Substitutions in a nanobody directed at RaiA

A leucine on a helix rich in acidic residues marked the middle of this site, with a short strand and the N-terminal tail alongside. The target was the ribosome-associated translation inhibitor RaiA from Gemmatimonadota, or possibly one domain of it. All structures were computed, and each substitution's effect was inferred from the predicted interface rather than measured.

Target sequence: MDVPPEIAFRGLEPTDALKSRILEGIDDLEEVHSRMVSCRVVVEDTTPGRTSGKVFRVRVDVGIPGNSLVVDWKPETDDDVVDADQAIRNAFSVARRRLRKAGEKTRAGL

Starting nanobody: QVQLVESGGGLVQVGGSLRLSCVVSGSVPVLHKIGWYRQAPGKRREMVADIYLRGRTNYAGSVKGRFTISRDNAKKTSYLQMNNVKPEDTGVYYCRLIYFGDYWGQGTQVTVSS

In silico complex, binder last:
Amino acid sequence: MDVPPEIAFRGLEPTDALKSRILEGIDDLEEVHSRMVSCRVVVEDTTPGRTSGKVFRVRVDVGIPGNSLVVDWKPETDDDVVDADQAIRNAFSVARRRLRKAGEKTRAGL
Amino acid sequence: QVQLVESGGGLVQVGGSLRLSCVVSGSVPVLHKIGWYRQAPGKRREMVADIYLRGRTNYAGSVKGRFTISRDNAKKTSYLQMNNVKPEDTGVYYCRLIYFGDYWGQGTQVTVSS
């Protein structure tokens, strides 16, 4: 990918550790799909005002020629709540899997 | 606040070797993707090599097998080892830091003489 990714943090500090986690995730996606043209990542603290823990949402928007892929990761239940670092890892794990499957379908001519 | 400084350019004979360095300073905790580009007179700037955080590399076909890109994350430095240089390698060599911004150095001149 020959352009910088767009990375935004909403409602939390963009620490060096979180930035590095995102960049590792983007590097992993580029390894799986060599024709990525864009990547946008949003990490958001969506904690409701009445909850005691932090709730994070992570969106990964990947541009590829002729298409796009969006992963919008959030916990399924209150028991699935994780910190920002784990939320980022979870979102990129999903994105990597979907991006790999998209590449396989294109090669198969379906 | 982020600055890239290239060094190691100069005059080199055909078939010789030269090592370029790029030191990154400022508020960059991690060198994610760093690359070397070059521009010859009358030509557009072209990618020479790049290296990712985990050490994966890409090379232009015209330099593959002759040039080696490397990085030292502790020193925030990238190196371009240029071996068996050719007249076509003459140009201004630029360091580029990609991700969390798009940063360029001022360039260093490499001149290959016969």

Numbering runs sequentially along each chain, not by an antibody scheme. Initially the binder's H32, Y99 and F100 gathered around that leucine, target L23. Binder Y52 and R54 met the helix's acidic residues, while K33, R96, I98 and D102 held the tail. Each mutant was compared with the parent sequence, the best design up to that point.

1. V to T at position 30, in CDR1, left the binder no more or less sticky in the prediction. The valine had only grazed target S20, and threonine hydrogen-bonded to it. That bond may merely have replaced one to water, and the parent sequence stood.

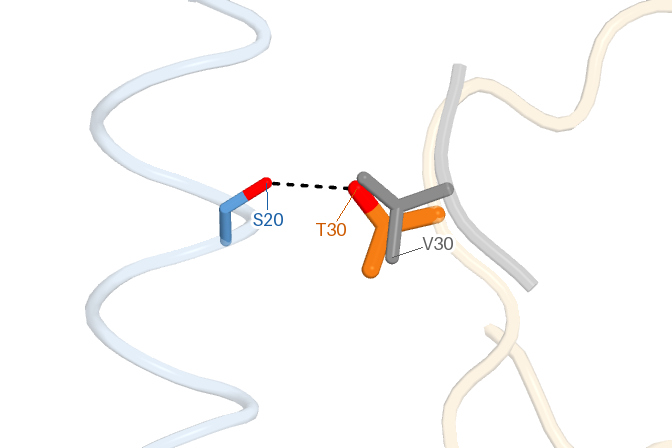
V to T at position 30 beside target S20, with the old side chain gray, the new one orange and target residues blue. Here and below, any dashes link polar atoms that lie close in one sampled model; only those that persist from model to model count as bonds in the text.

2. The mutant with H to R at position 32, in CDR1, was predicted to bind less strongly than the parent sequence. Histidine had rested on target L23, whereas the arginine mutant could not be placed reliably. Despite the nearby acids, a flexible charged chain probably covered the leucine less well than a ring.

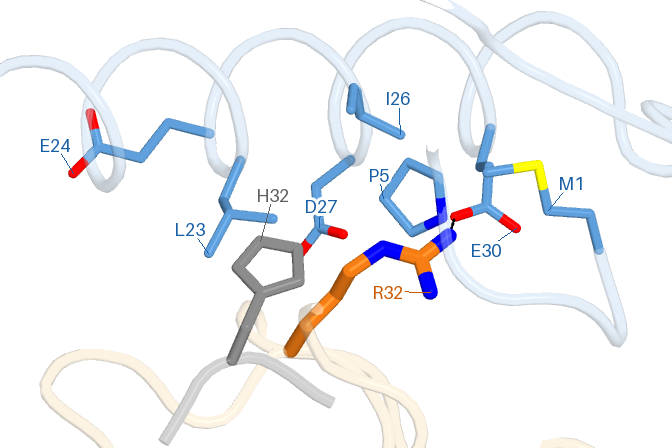
H to R at position 32, with target L23, I26, D27 and E30.

3. R to Y at position 96, in CDR3, was expected to weaken the complex. Arginine had hydrogen-bonded to the backbone of target D2, and without it the docking became uncertain. Tyrosine presumably could not replace a long, positive donor beside this acidic residue.

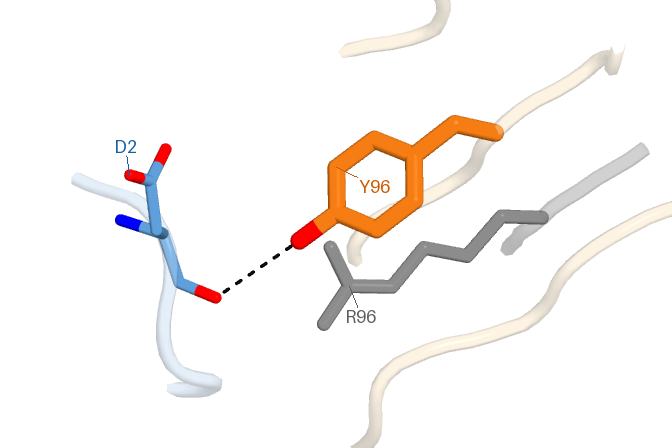
R to Y at position 96, with target D2.

4. H to N at position 32, together with I to Y at position 98 in CDR3, made the modelled binder far less sticky. The original residues had lain against target L23 and P4, respectively. No dependable pose emerged, and the loss could not be assigned to either substitution.

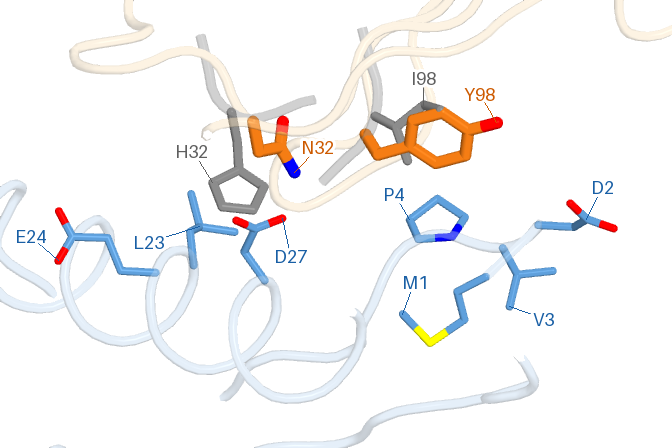
I to Y at position 98 and H to N at position 32, with target V3, P4, L23 and D27.

5. With P to K at position 29, in CDR1, predicted binding was about as strong as before. Lysine leaned on target D16 much as proline had. The opposite charges formed no salt bridge, and the substitution was not kept.

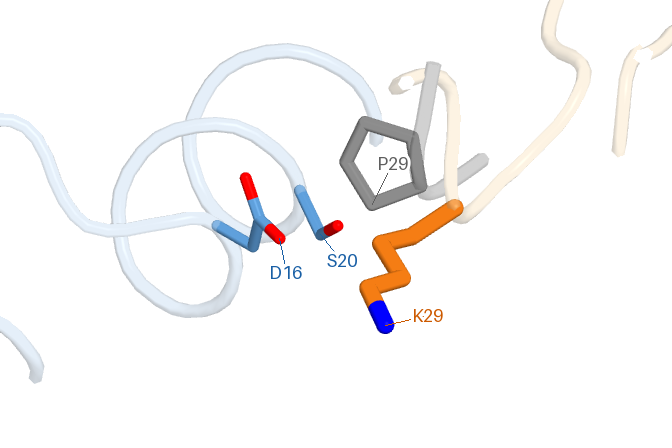
P to K at position 29, with target D16 and S20.

6. R to Y at position 56 in CDR2, with F to R at position 100 in CDR3, was expected to weaken the complex greatly. R56 had only skimmed target E30 and E31, but F100 had nestled among target I7, K19 and L23. The mutant found no convincing placement. Putting a charge into that largely nonpolar patch was the likelier cause, though the pair was not separated.

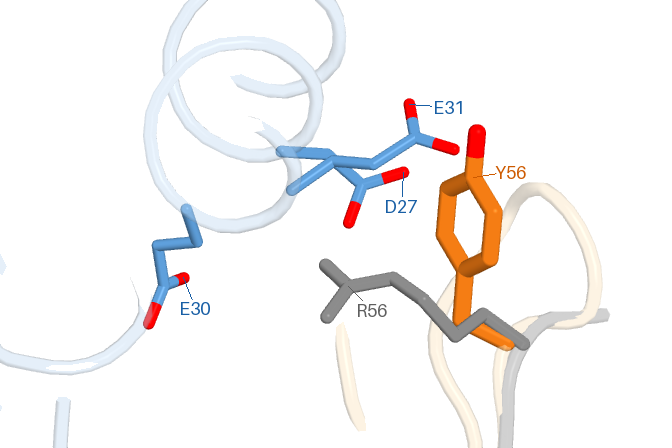
R to Y at position 56, laid onto the parent's pose, with target D27, E30 and E31.

7. P to V at position 29, with I to L at position 98, rendered the binder stickier in the prediction. Valine kept the contact with target D16, while leucine reached target V3 as well as P4. The backbone of binder L53 also gained a hydrogen bond to target D27. A closer fit to the tail was plausible, but neither substitution could be credited alone. Both entered the parent sequence.

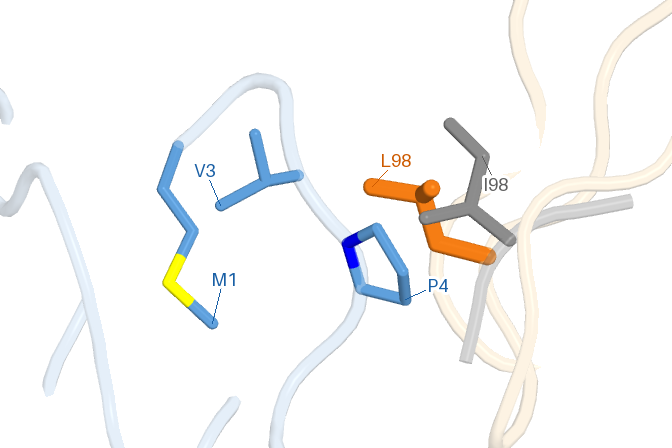
I to L at position 98, with target M1, V3 and P4.

8. The mutant with R to M at position 96 was computed to bind far less strongly. In this parent, arginine held target D2 by both a backbone hydrogen bond and a salt bridge. Methionine offered length without charge or a donor, which probably explained why the pose became unreliable.

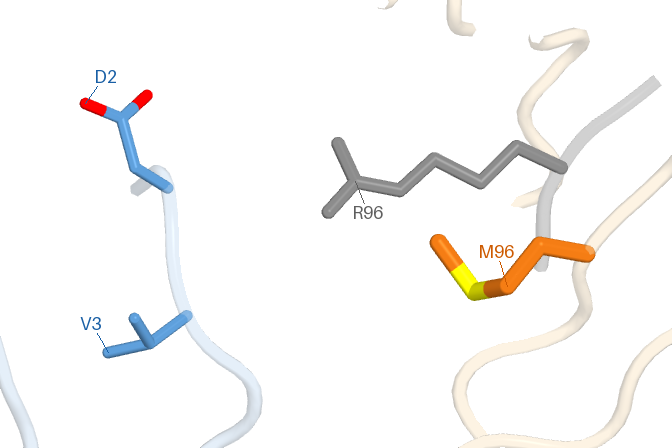
R to M at position 96, with target D2 and V3.

9. N to D at position 58, in CDR2, was expected to strengthen the complex. Neither residue touched the target consistently. Elsewhere, binder F100 picked up target P5, while binder V30 lost target S20, and binder L53 and R56 lost hydrogen bonds to target D27 and E30. These shifts did not clearly explain the gain, but D58 was carried forward.

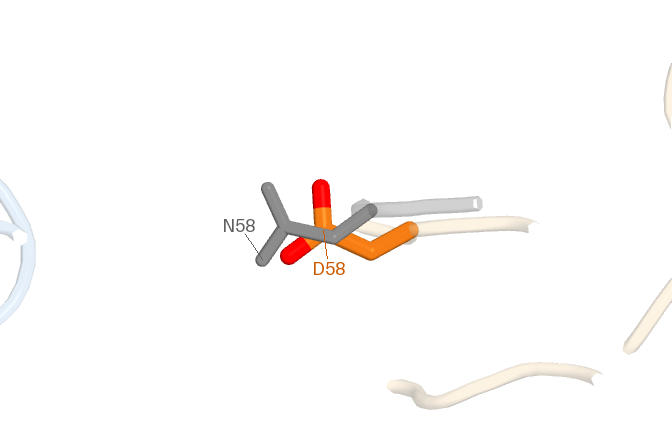
N to D at position 58, with no target residue close enough to be drawn.

10. V to L at position 29 left the modelled binder much less sticky. Leucine still met target D16, but binder V30 came off target L23, binder H32 lost its hydrogen bond to target E30, and binder R96 lost its salt bridge. Since lysine had been tolerated in an earlier parent, length alone seemed an unlikely cause. Leucine's branching farther from the backbone may have displaced the loop.

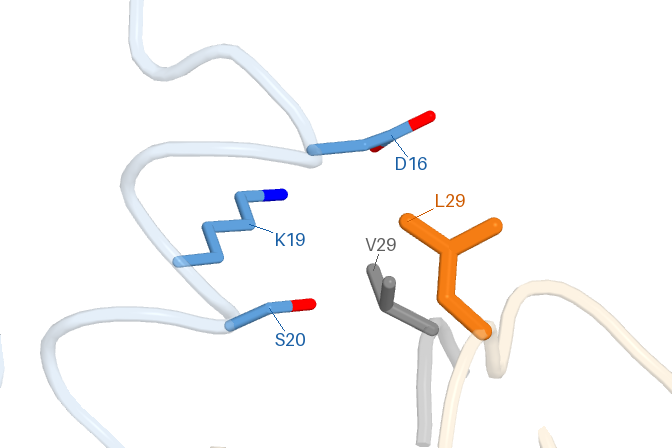
V to L at position 29, with target D16, K19 and S20.

11. With V to S at position 30 and D to F at position 102 in CDR3, predicted binding was far weaker. Serine gave up valine's contact with target L23 and only brushed S20, while phenylalanine added target V3 to the existing P4 contact. The whole binder shifted: its H32 lost the hydrogen bond to target E30, and its K33 traded the target M1 backbone for a salt bridge with E30. The new contacts evidently did not compensate, whichever substitution drove the movement.

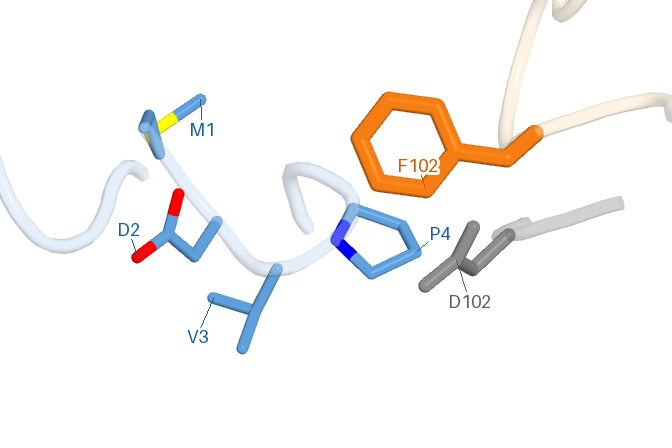
D to F at position 102, with target M1, D2, V3 and P4.

12. G to Q at position 101, in CDR3, was expected to weaken the complex. Glutamine, like glycine, hardly reached target P4. Binder R54 gained a salt bridge to target D27, but binder H32 lost its bond to target E30. The effect looked indirect, perhaps because the loop needed glycine's flexibility.

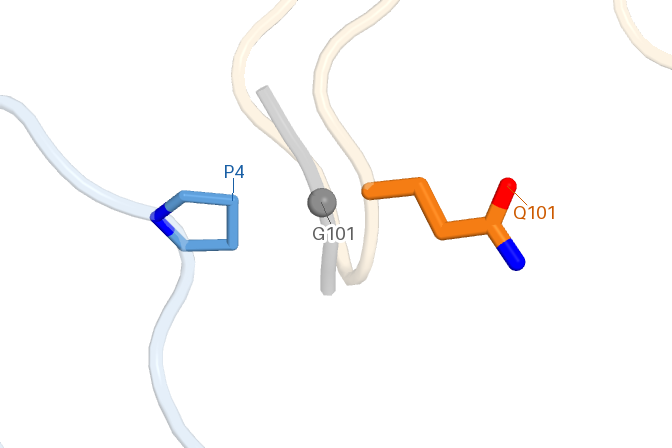
G to Q at position 101, with target P4.

13. H to Y at position 32 made the binder stickier, as modelled. Histidine had by now been touching target L23 and I26 and hydrogen-bonding to E30. Tyrosine preserved all of this and extended to target P5 and D27. Its larger ring apparently spanned helix and tail while still presenting a polar tip, and Y32 joined the parent sequence.

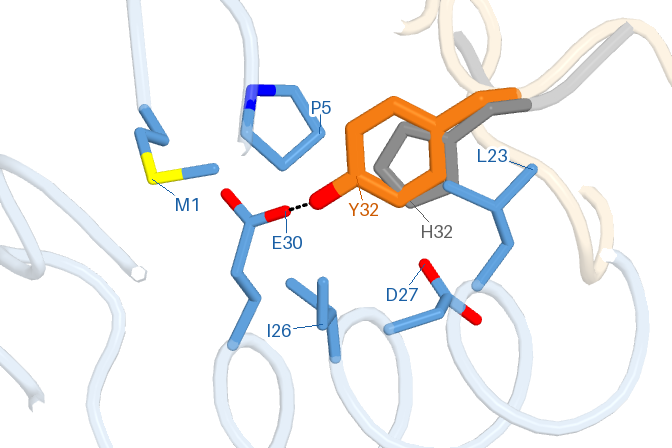
H to Y at position 32, with target P5, L23, I26, D27 and E30.

14. The mutant with Y to P at position 52 in CDR2 and G to T at position 101 was predicted to bind far less strongly. Both positions made only glancing contacts before and after. However, binder L53 left target L23, binder L98 left target D2, and binder D50 approached the like-charged D2, despite new polar contacts along the helix. Either substitution could have distorted its loop.

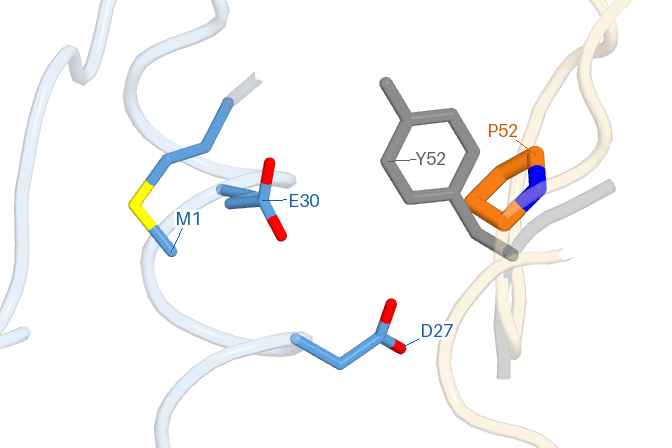
Y to P at position 52, with target M1, D27 and E30.

15. F to K at position 100 was expected to weaken the complex severely. Phenylalanine had fitted against target P5, I7, K19 and L23. Lysine lost that packing and brought its positive charge near target K19. Lost nonpolar burial and repulsion probably both contributed, consistent with the earlier arginine mutant.

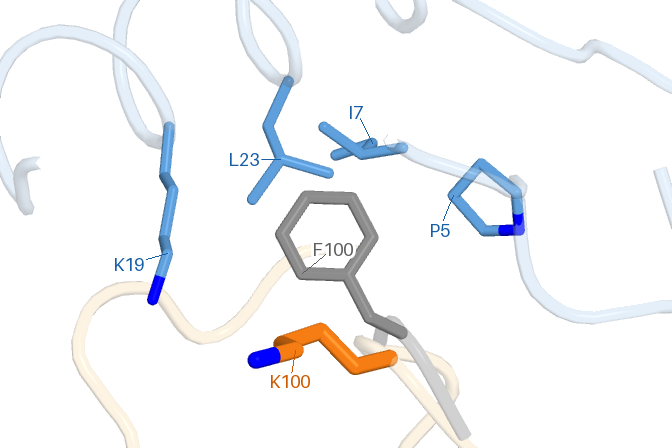
F to K at position 100, with target P5, I7, K19 and L23.

16. R to K at position 56, with L to Q at position 98, rendered the binder far less sticky in the prediction. Position 56 stayed peripheral, drifting from target E30 toward S34. Glutamine kept target P4 and hydrogen-bonded to the V3 backbone, but lacked leucine's packing on D2 and V3. Although other contacts appeared, binder R96 lost its salt bridge, binder L53 left target L23, and binder F100 left target P5. A looser hold on the tail was plausible, though neither substitution was isolated.

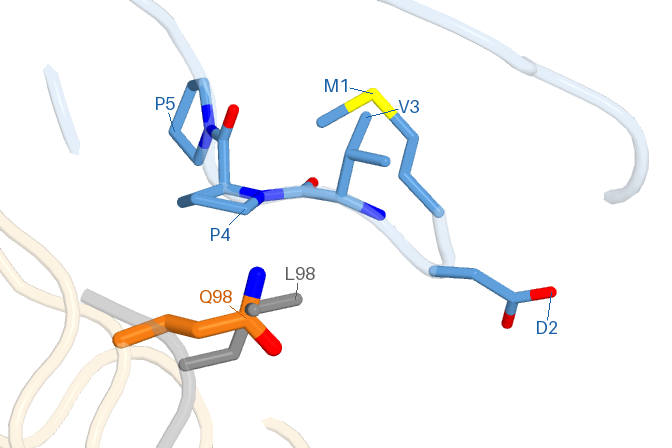
L to Q at position 98, with target D2, V3, P4 and P5.

17. With R to Y at position 96 and F to V at position 100, computed binding was much weaker. Tyrosine only grazed target D2, where arginine had been firmly bonded. Valine kept just a faint touch on target I7, and binder Y32 lost target P5. The tyrosine had already been unfavorable alone, so valine's share was uncertain, though it looked too small for the patch.

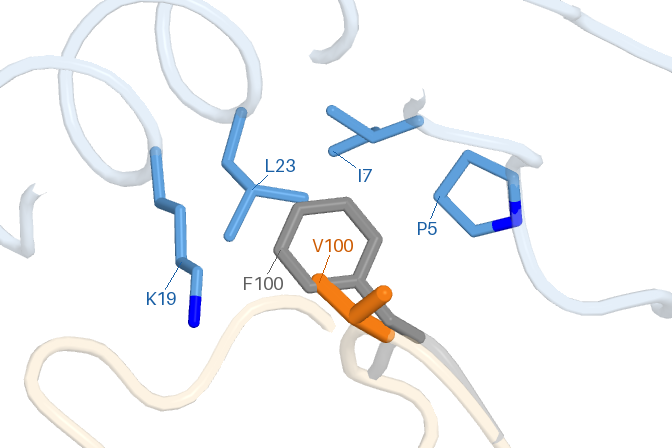
F to V at position 100, with target P5, I7, K19 and L23.

The best design was mutant 13, which carried V29, Y32, D58 and L98. Its interface was confidently modelled, and it was predicted to bind far more strongly than the starting nanobody.

Final sequence: QVQLVESGGGLVQVGGSLRLSCVVSGSVVVLYKIGWYRQAPGKRREMVADIYLRGRTDYAGSVKGRFTISRDNAKKTSYLQMNNVKPEDTGVYYCRLLYFGDYWGQGTQVTVSS

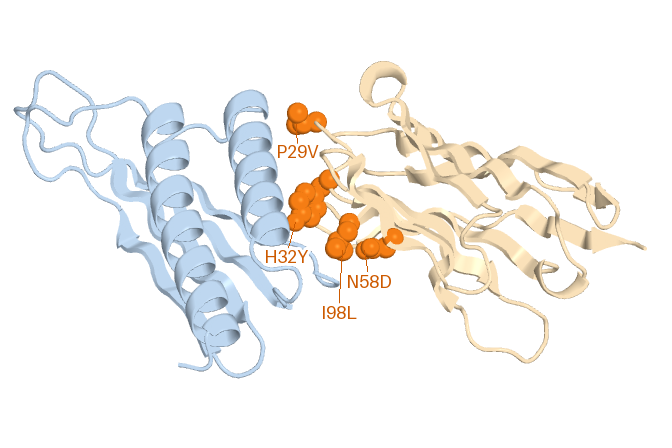
The final complex, with the target pale blue, the binder pale orange and side chains that differ from the start as orange spheres.

For this target, the predictions favored nonpolar cover over the region between helix and tail, edged with polar bonds. The central binder residues were tyrosine at 32, spanning target P5 and L23 and bonding to E30, and phenylalanine at 100, against target P5, I7, K19 and L23. Arginine at 96 secured target D2. Leucine at 98 on the tail and valine at 29 beside target D16 were favored as a pair, and aspartate at 58 helped for unclear reasons. Binder K33, L53, R54 and Y99 supplied further contacts but were never varied.

The predictions argued against positive side chains at binder positions 32 and 100, despite the acidic helix, and against neutral replacements at 96. They also disfavored leucine at 29 and, more tentatively, replacing glycine at 101. An added hydrogen bond or salt bridge was no guarantee of stronger predicted binding, particularly when established contacts were lost in exchange.